The site on this acetyl-CoA acetyltransferase from Bacillales poses a mixed chemical problem. Its strands carry leucine, isoleucine and tyrosine side chains close to charged aspartate and arginine groups, so a binder has to cover greasy surface without leaving buried polar groups short of partners.

Target sequence: MGIQAGMQQRVLYQADNQYVQNLKSVRHHLHNVCRQHVNQLVQVQTMDGQIVTGRILGCDRGLFYLGVQQHGGQRAFFGSSDEAILTLVLYELLVITLLYT

The binder is a nanobody (VHH), starting from this sequence: QLQLVESGGGLVQPGGSLRLSCEASGSISSYHFLAWYRQAPGKQRELVAWISNEYSTQYADSVKGRFTISRDNAKNTVYLQMNSLRPEDTAIYYCAAWRKEGRLLKAHWGKGTPVTVSS

Structure prediction before any mutation:
């Protein structure tokens, strides 16, 4: 008995074209922010309510990279042995605020 | 444990060029980023450039257009081509390799190679 004859497809979800264009525009904008503000101290707010402070390292493959101090230091600084990189999903970013020192 | 050894630093006149190399003791292909950082006297260590395992790059604004990061996975080596050097580029340059540990990436650091740009 043939099982594969007449295989059919049904689309379960298709994103709206305007939504896709807006997403591409946001992606382009956020990549430009990353390129223009490398090493700068920022506070980032995300859709899930995270608020994180760190230095912008860049964006790649839909991720936003933020240098953060992992342990005990009074102030987070890049290049210390305790520095780590926090990865955030680029499309979940709501606010990136430049922090002046 | 991955070990990173930088070379190619030295004394150079403004407008000159240097090529830094960072040779790893093991495979670099699985690391998320290979990076160059620098630290000038009295300043914090700062990112100069990184290159991802898919060859995407980022540069600090102060070096953009003058410096080029590259990698050779077959030789387990990352490079920094530094052109049009300025006195402000004087620093100890550090190689770093970032590997995922849980939700964070953590670095393995080289010991640094000094670069002096003197007018």
């Amino acid at each position: 008995m043939g099982i594969q004859a007449g295989m059919q497809q049904r689309v379960l979800y298709q994103a709206d074209n305007q939504y896709v264009q807006n997403l591409k525009s946001v992606r382009h904008h956020l990549h430009n922010v990353c390129r223009q503000h490398v090493n700068q101290l920022v506070q980032v707010q995300t859709m899930d309510g995270q608020i994180v402070t760190g230095r912008i390292l860049g964006c790649d493959r839909g991720l936003f990279y933020l240098g953060v101090q992992q342990h005990g230091g009074q102030r987070a600084f890049f290049g210390s042995s305790d520095e780590a990189i926090l990865t955030l999903v680029l499309y979940e970013l709501l606010v990136i605020t430049l922090l002046y020192t | 444990q991955l070990q990173l050894v930088e070379s190619g630093g030295g004394l150079v006149q403004p407008g000159g060029s240097l090529r830094l190399s960072c040779e790893a003791s093991g495979s670099i292909s699985s690391y998320h980023f290979l990076a160059w950082y620098r630290q000038a006297p009295g300043k914090q260590r700062e990112l100069v450039a990184w290159i991802s395992n898919e060859y995407s790059t980022q540069y600090a604004d102060s070096v953009k257009g003058r410096f080029t990061i590259s990698r050779d996975n077959a030789k387990n080596t990352v490079y920094l081509q530094m052109n049009s050097l300025r006195p402000e580029d004087t620093a100890i340059y550090y190689c770093a390799a970032w590997r995922k540990e849980g939700r964070l990436l953590k670095a393995h650091w080289g010991k640094g190679t000094p670069v002096t740009v003197s007018s």

Residues are numbered sequentially along each chain, not by an antibody scheme. Nothing here is measured: the structures are computed, and every effect on binding reflects how a structure prediction model judges the interface. Each mutant is made from the working design, the best one so far, and compared with it.

The first mutant is F33P+Y59F+R103Y. Phe33 in CDR1 rests on target Tyr65, while Tyr59 in CDR2 grazes target Val38 and Arg103 in CDR3 skims target Ile85, Leu86 and Thr87. It is predicted to bind far worse, and the model cannot place it reliably. Proline may distort the backbone at position 33, but the three changes cannot be separated.

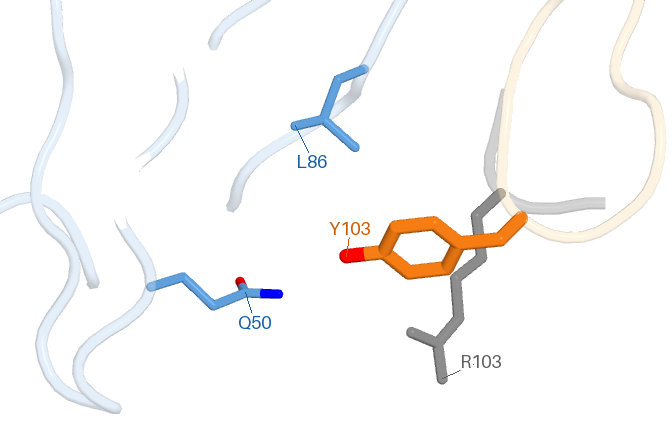
R103Y is shown near target Gln50 and Leu86, with the old side chain gray, the new one orange and target residues blue. Dashes in these pictures mark polar contacts in a single prediction; the discussion ignores those that don't recur across predictions.

Q58M replaces a CDR2 glutamine that lies against target Gly58. Predicted affinity increases, and this becomes the working design. Met58 keeps that contact and also reaches target Arg35 and Val38. A flexible, nonpolar chain probably suits the valine and the hydrocarbon stem of the arginine better than an amide does.

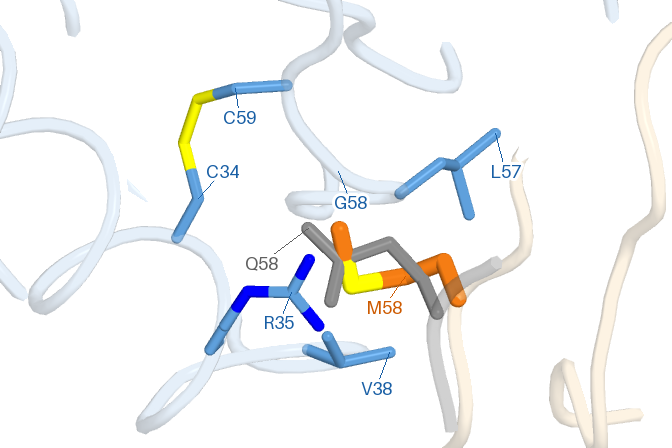
Q58M is shown with target Arg35, Val38, Gly58 and their neighbours.

L104P changes a CDR3 leucine that sits against target Ala84 and Leu86. Predicted affinity decreases sharply. Pro104 retains only Ala84, and nearby, binder Trp98 loses target Ala84 while binder Leu105 loses target Tyr65. Proline offers less surface and constrains the backbone, which may explain why the disturbance spreads along the loop.

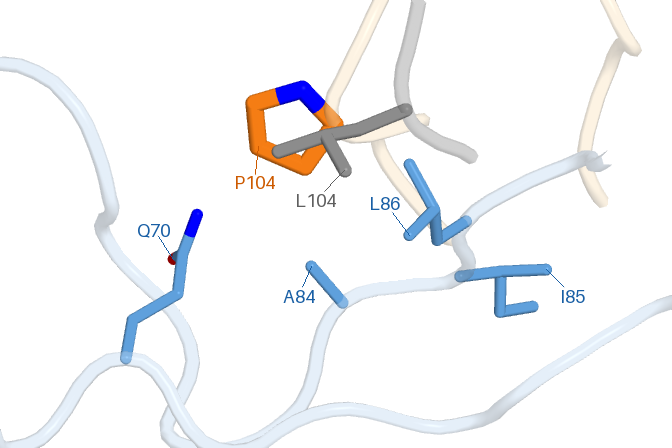
L104P appears beside target Gln70, Ala84, Ile85 and Leu86.

Next is S56I+R103M+L105Q. Ser56 in CDR2 hydrogen-bonds to target Asp60, and Arg103 brushes target Gln50 and Ile85 through Thr87. Leu105 covers target Tyr65 and Ile85 and pairs its backbone with that of Ile85. The mutant is predicted to bind much worse. In a shifted pose, Ile56 hardly reaches Asp60, and Gln105 keeps the backbone bond but loses the packing. New hydrogen bonds, from the Met103 backbone to target Thr87 and from binder His32 to Asp60, do not compensate. Putting a greasy group beside an acid and an amide on a hydrophobic patch could each contribute.

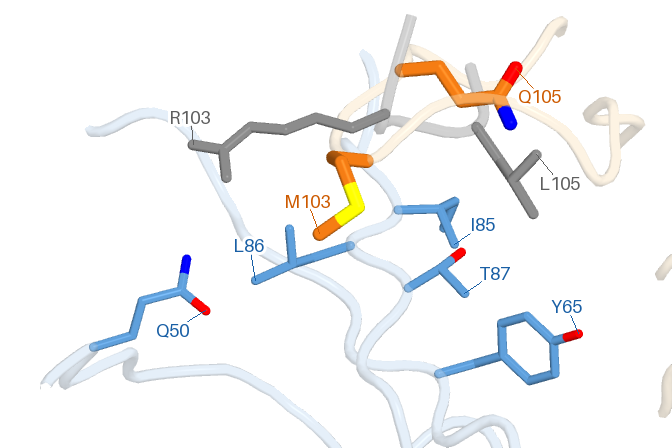
L105Q and R103M are drawn with target Gln50, Tyr65 and Ile85 through Thr87.

M58F puts a ring where methionine contacts target Arg35, Val38 and Gly58. A large decrease in predicted affinity follows, with no dependable pose. Hydrophobicity alone seems insufficient here, and the rigid ring may not fit where a slender chain does.

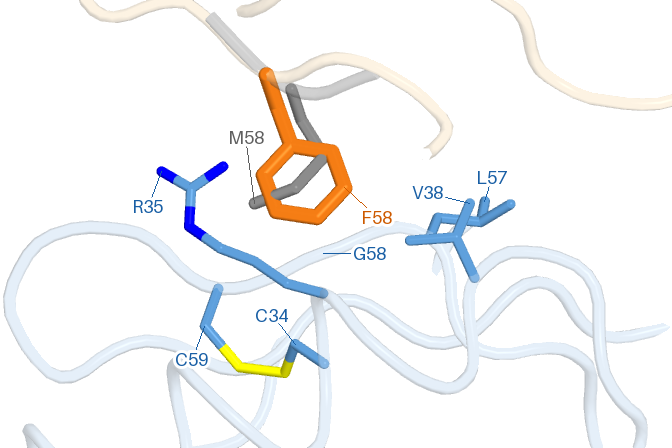
M58F is shown among target residues including Arg35, Val38 and Gly58.

E54N+M58Y+K106S spans CDR2 and CDR3. Glu54 forms a salt bridge with target Arg61, Met58 lies on target Arg35, Val38 and Gly58, and Lys106 lightly touches target Gln70 and Ala84. This combination is predicted to bind far worse, and its placement is uncertain. The lost charge pair and the bulk at position 58 are both plausible causes.

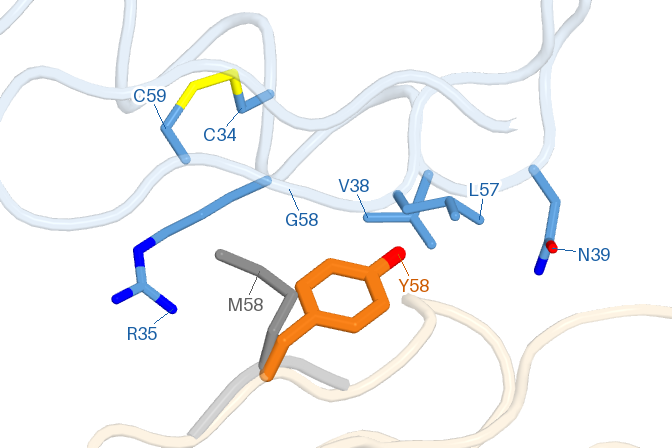
M58Y, laid onto the earlier design's pose, is shown near target Arg35, Val38 and Gly58.

L104G removes the side chain that contacts target Ala84 and Leu86. Predicted affinity decreases steeply, and no convincing complex emerges. Flexible glycine and rigid proline both fare badly, which suggests that the leucine's nonpolar bulk matters, perhaps along with its preference for an extended backbone.

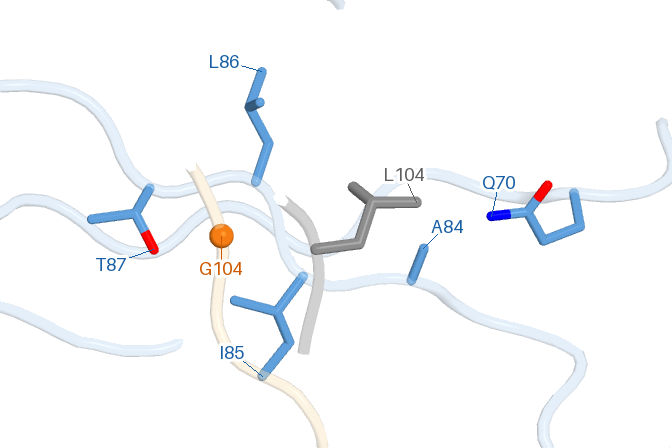
L104G is pictured with target Gln70 and Ala84 through Thr87.

R103G strips away an arginine that only skims target Gln50, Ile85, Leu86 and Thr87. The mutant is predicted to bind better, so the working design now carries Q58M+R103G. Gly103 has no persistent contact, and the differences lie elsewhere. Binder Trp50 and Met58 both gain target Cys59, and a backbone hydrogen bond from binder Arg45 to target Arg55 replaces the bond from binder Gln44. Binder Glu54 and Trp98 lose their packing on target Arg61 and Ala84, respectively. Glycine may let the loop settle differently, but the contacts give no clear explanation.

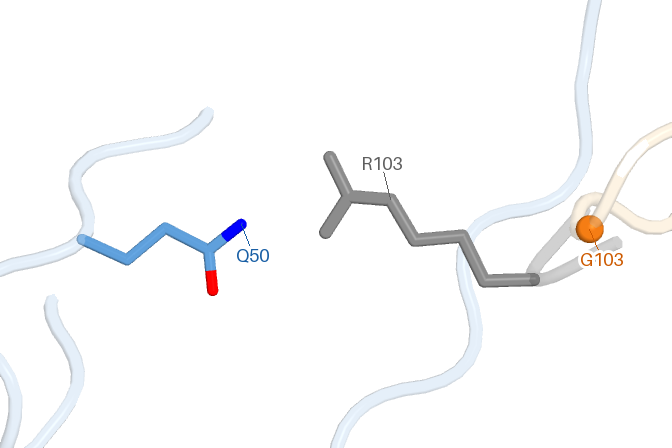
R103G is shown next to target Gln50.

A107F enlarges a CDR3 alanine that just reaches target Ile85. It is predicted to bind much worse, and the model finds no trustworthy arrangement. There may be too little room for a phenyl ring at this point in the loop.

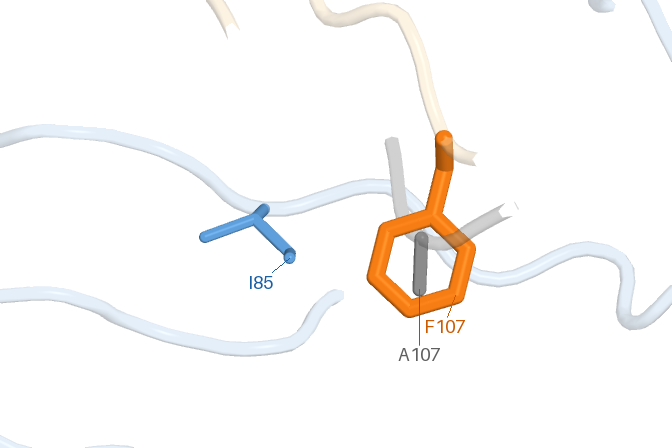
A107F, superposed on the earlier design's pose, appears with target Ile85.

M58Y, now made alone, replaces a methionine touching target Arg35, Val38, Gly58 and Cys59. Predicted affinity decreases greatly, leaving no reliable pose. Tyrosine and phenylalanine have each failed as single changes, so their shared ring is a likelier problem than the hydroxyl.

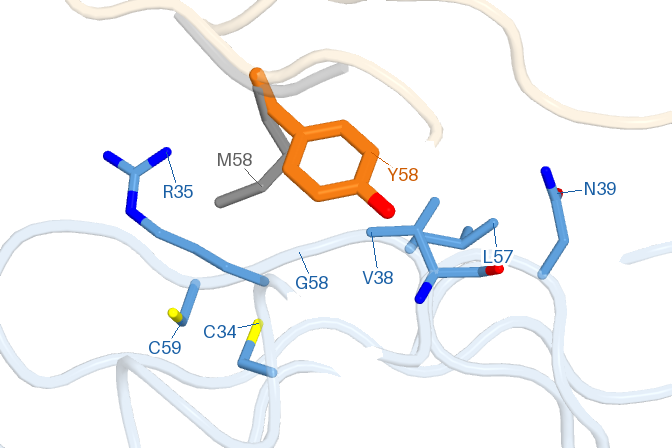
M58Y is overlaid on the earlier design's pose, near target Arg35, Val38, Gly58 and Cys59.

S52F changes a small CDR2 residue in marginal contact with target Asp60. The result is predicted to bind far worse and cannot be positioned with confidence. A large nonpolar ring probably crowds the aspartate and the polar contacts around it.

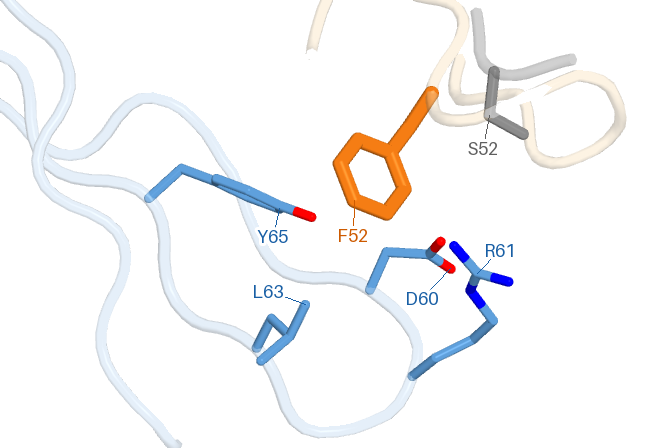
S52F is drawn with target Asp60, Arg61, Leu63 and Tyr65.

S29A removes a hydroxyl from a CDR1 serine with no lasting target contact. Predicted affinity is essentially unchanged, and the working design keeps Ser29. Ala29 also stays clear of the target, which likely explains the indifference. Binder Leu104 picks up contact with target Ala84, to no evident benefit.

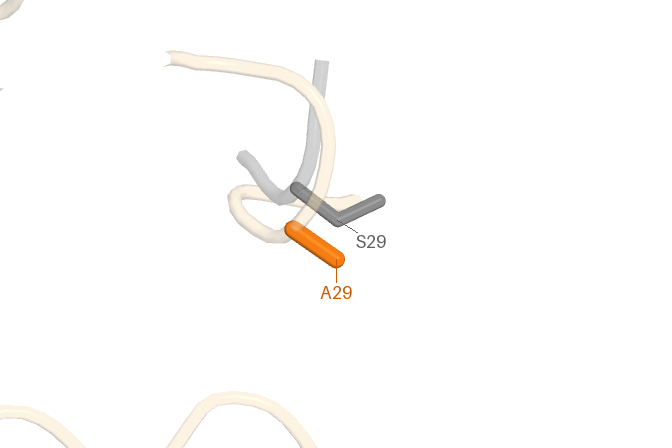
S29A is shown with no target residue close enough to draw.

L105V shortens the leucine that covers target Tyr65 and Ile85 and bonds to the Ile85 backbone. Predicted affinity decreases markedly, and the pose is unresolved. Valine is still hydrophobic but branches closer to the backbone. Together with the earlier loss of packing by glutamine, this suggests a need for both reach and nonpolar character.

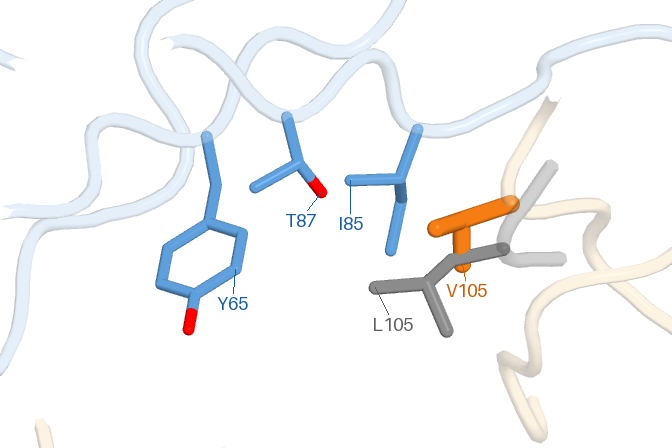
L105V appears with target Tyr65, Ile85 and Thr87.

E54G deletes the carboxylate that pairs with target Arg61. This mutant is predicted to bind much worse. Gly54 makes no sustained contact, so the missing salt bridge is the simplest explanation, although a looser CDR2 could add to it.

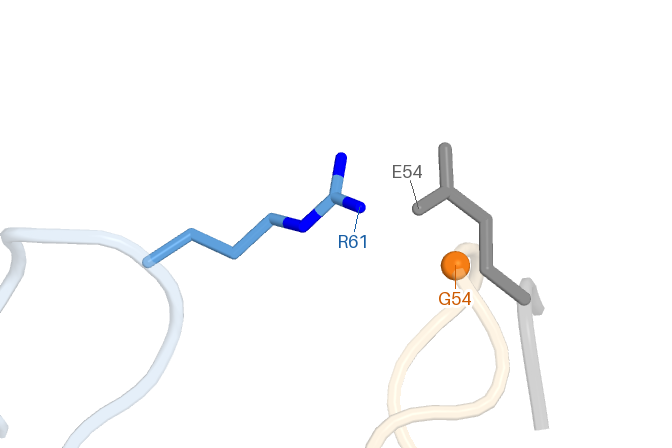
E54G is shown beside target Arg61.

F33M+G103R+A107G alters CDR1 and CDR3. Phe33 lies against target Asp60 and Tyr65, Gly103 has no regular partner, and Ala107 grazes target Ile85. Predicted affinity increases, and all three changes enter the working design. Met33 keeps Tyr65, and the restored Arg103 now hydrogen-bonds through its backbone to target Thr87. Binder His32 and Trp50 both gain packing on Tyr65, and His32 also hydrogen-bonds to it. Meanwhile, binder Trp98 loses target Leu57 and Tyr65, and Met58 loses target Cys59. Slimmer residues at 33 and 107 may let the loops close differently around the tyrosine, but no single change can take the credit. Since removing Arg103 helped earlier, its value may depend on its surroundings.

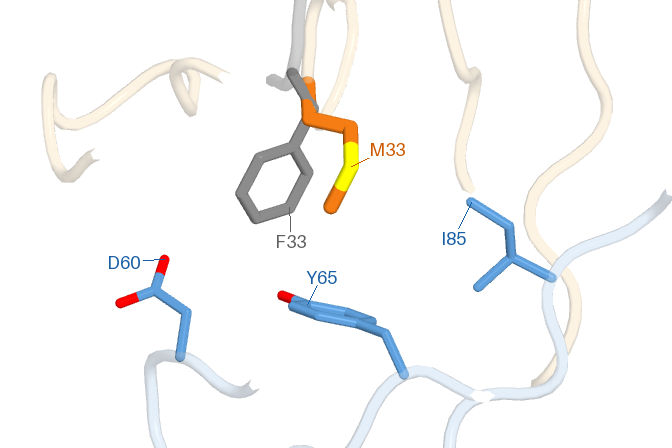
F33M is pictured with target Asp60, Tyr65 and Ile85.

W98D exchanges a CDR3 tryptophan resting on target Ala84 and Ile85 for a short acid. The decrease in predicted affinity is large. Asp98 only brushes target Tyr65 and Thr87, and a new contact between binder Met58 and target Cys34 does not make up for it. A small charged group is presumably a poor cover for this nonpolar patch.

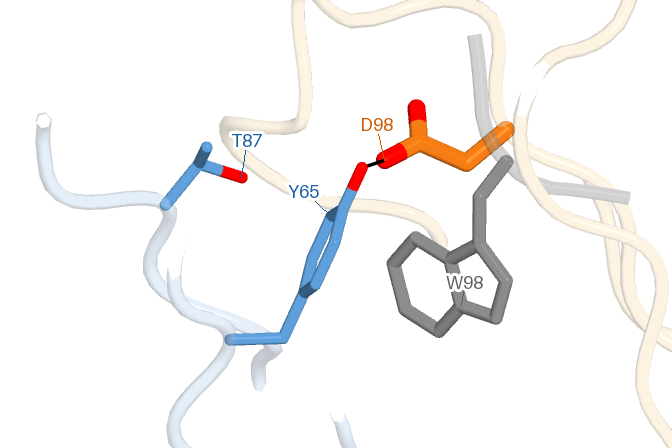
W98D is shown near target Tyr65 and Thr87, with the old binder laid onto the new pose.

W50F changes the CDR2 tryptophan that hydrogen-bonds to the backbone of target Leu57 and spreads over target Gly58, Cys59, Asp60 and Tyr65. It is predicted to bind worse. Phe50 holds on to Asp60 and Tyr65 but loses the rest. The smaller ring lacks the indole NH and apparently does only part of the job.

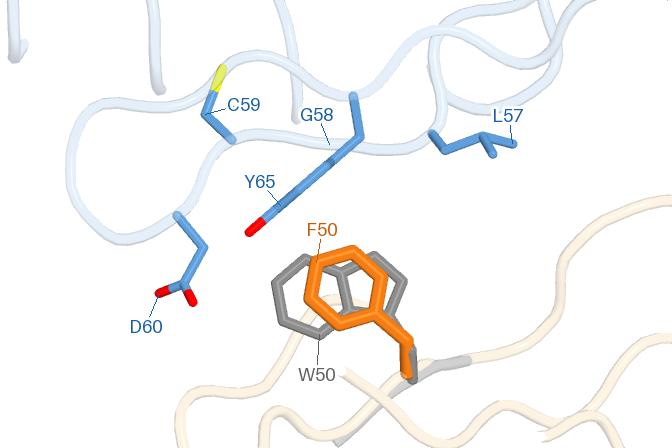
W50F is drawn against target Leu57 through Asp60 and Tyr65.

W50N+W98Y+R103S replaces that same Trp50, along with Trp98 on target Ala84 and Ile85 and Arg103 at target Thr87. Predicted affinity decreases sharply. Asn50 preserves the bond to target Leu57 without the packing, Tyr98 retains only Ile85, and Ser103 merely grazes target Leu86. Binder His32 and Asn53 lose their bonds to target Arg61, and His32 no longer packs against target Tyr65, though Leu104 gains Ala84. A hydrogen bond alone may be inadequate at position 50, but the other changes confound that reading.

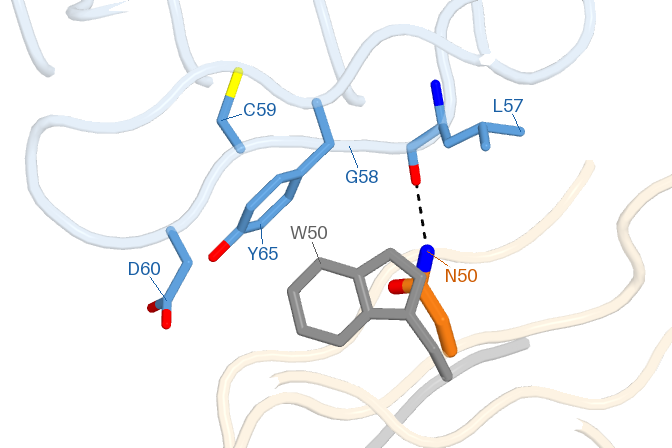
W50N appears with target Leu57 through Asp60 and Tyr65.

K106W replaces a CDR3 lysine that has no stable target contact in the working design. It is predicted to bind about as well and is not carried forward. Trp106 does settle against target Gln70 and Ala84, so added contact need not bring a predicted gain. The contacts do not reveal why.

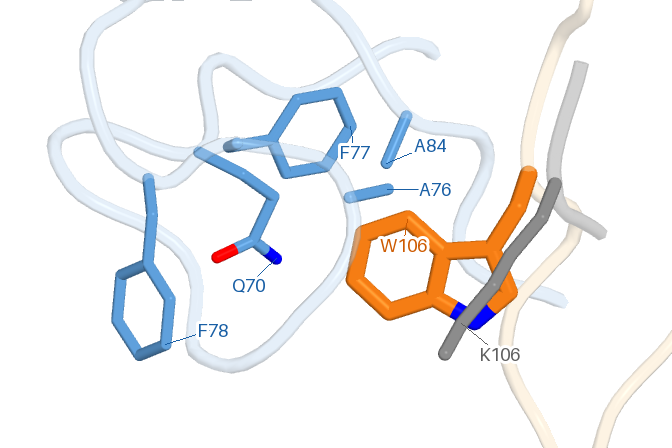
K106W is shown with target Gln70, Ala76, Phe77, Phe78 and Ala84.

The best design overall is the starting nanobody with F33M+Q58M+A107G, position 103 having returned to arginine. It is predicted to bind far better than the start, and its interface is modelled with confidence.

Final sequence: QLQLVESGGGLVQPGGSLRLSCEASGSISSYHMLAWYRQAPGKQRELVAWISNEYSTMYADSVKGRFTISRDNAKNTVYLQMNSLRPEDTAIYYCAAWRKEGRLLKGHWGKGTPVTVSS

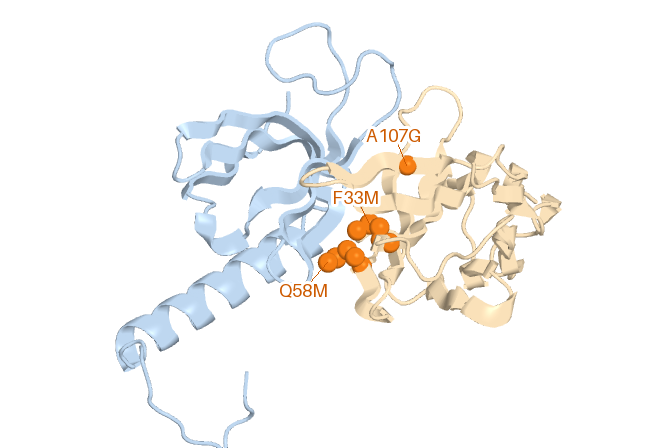
The whole final complex is shown with the target pale blue, the binder pale orange and the side chains that differ from the start as orange spheres.

The predictions favor a binder that holds two stretches of this target. Along target Leu57 to Arg61, they favor tryptophan at binder position 50, supplying both a broad face and a hydrogen bond, and an acid at 54 to pair with Arg61. Binder His32 and Asn53 add hydrogen bonds to that arginine, and Ser56 adds one to target Asp60. At binder position 58, flexible, nonpolar methionine is preferred for reaching target Arg35 and Val38. The framework lends support, with Leu47 against target Val38 and Leu57, Gln44 bonded to target Arg55, and Lys64 bonded to the backbone of Arg35.

Along target Ala84 to Thr87, the predictions favor large hydrophobic CDR3 side chains, namely Trp98, Leu104 and Leu105, with backbone pairing from positions 103 and 105. Target Tyr65 is contacted by all three loops, through His32, Met33, Trp50 and Leu105. Met33 and Gly107 are supported only as part of a combination, while binder positions 29 and 106 each tolerate the one change tested there alone.

The predictions argue against aromatic rings at binder positions 52, 58 and 107, against shrinking either interface tryptophan, against removing the Glu54 side chain, and against shortening or kinking the Leu104 and Leu105 segment. Even leucine to valine is costly in the model, so a side chain here has to match the site in shape as well as polarity.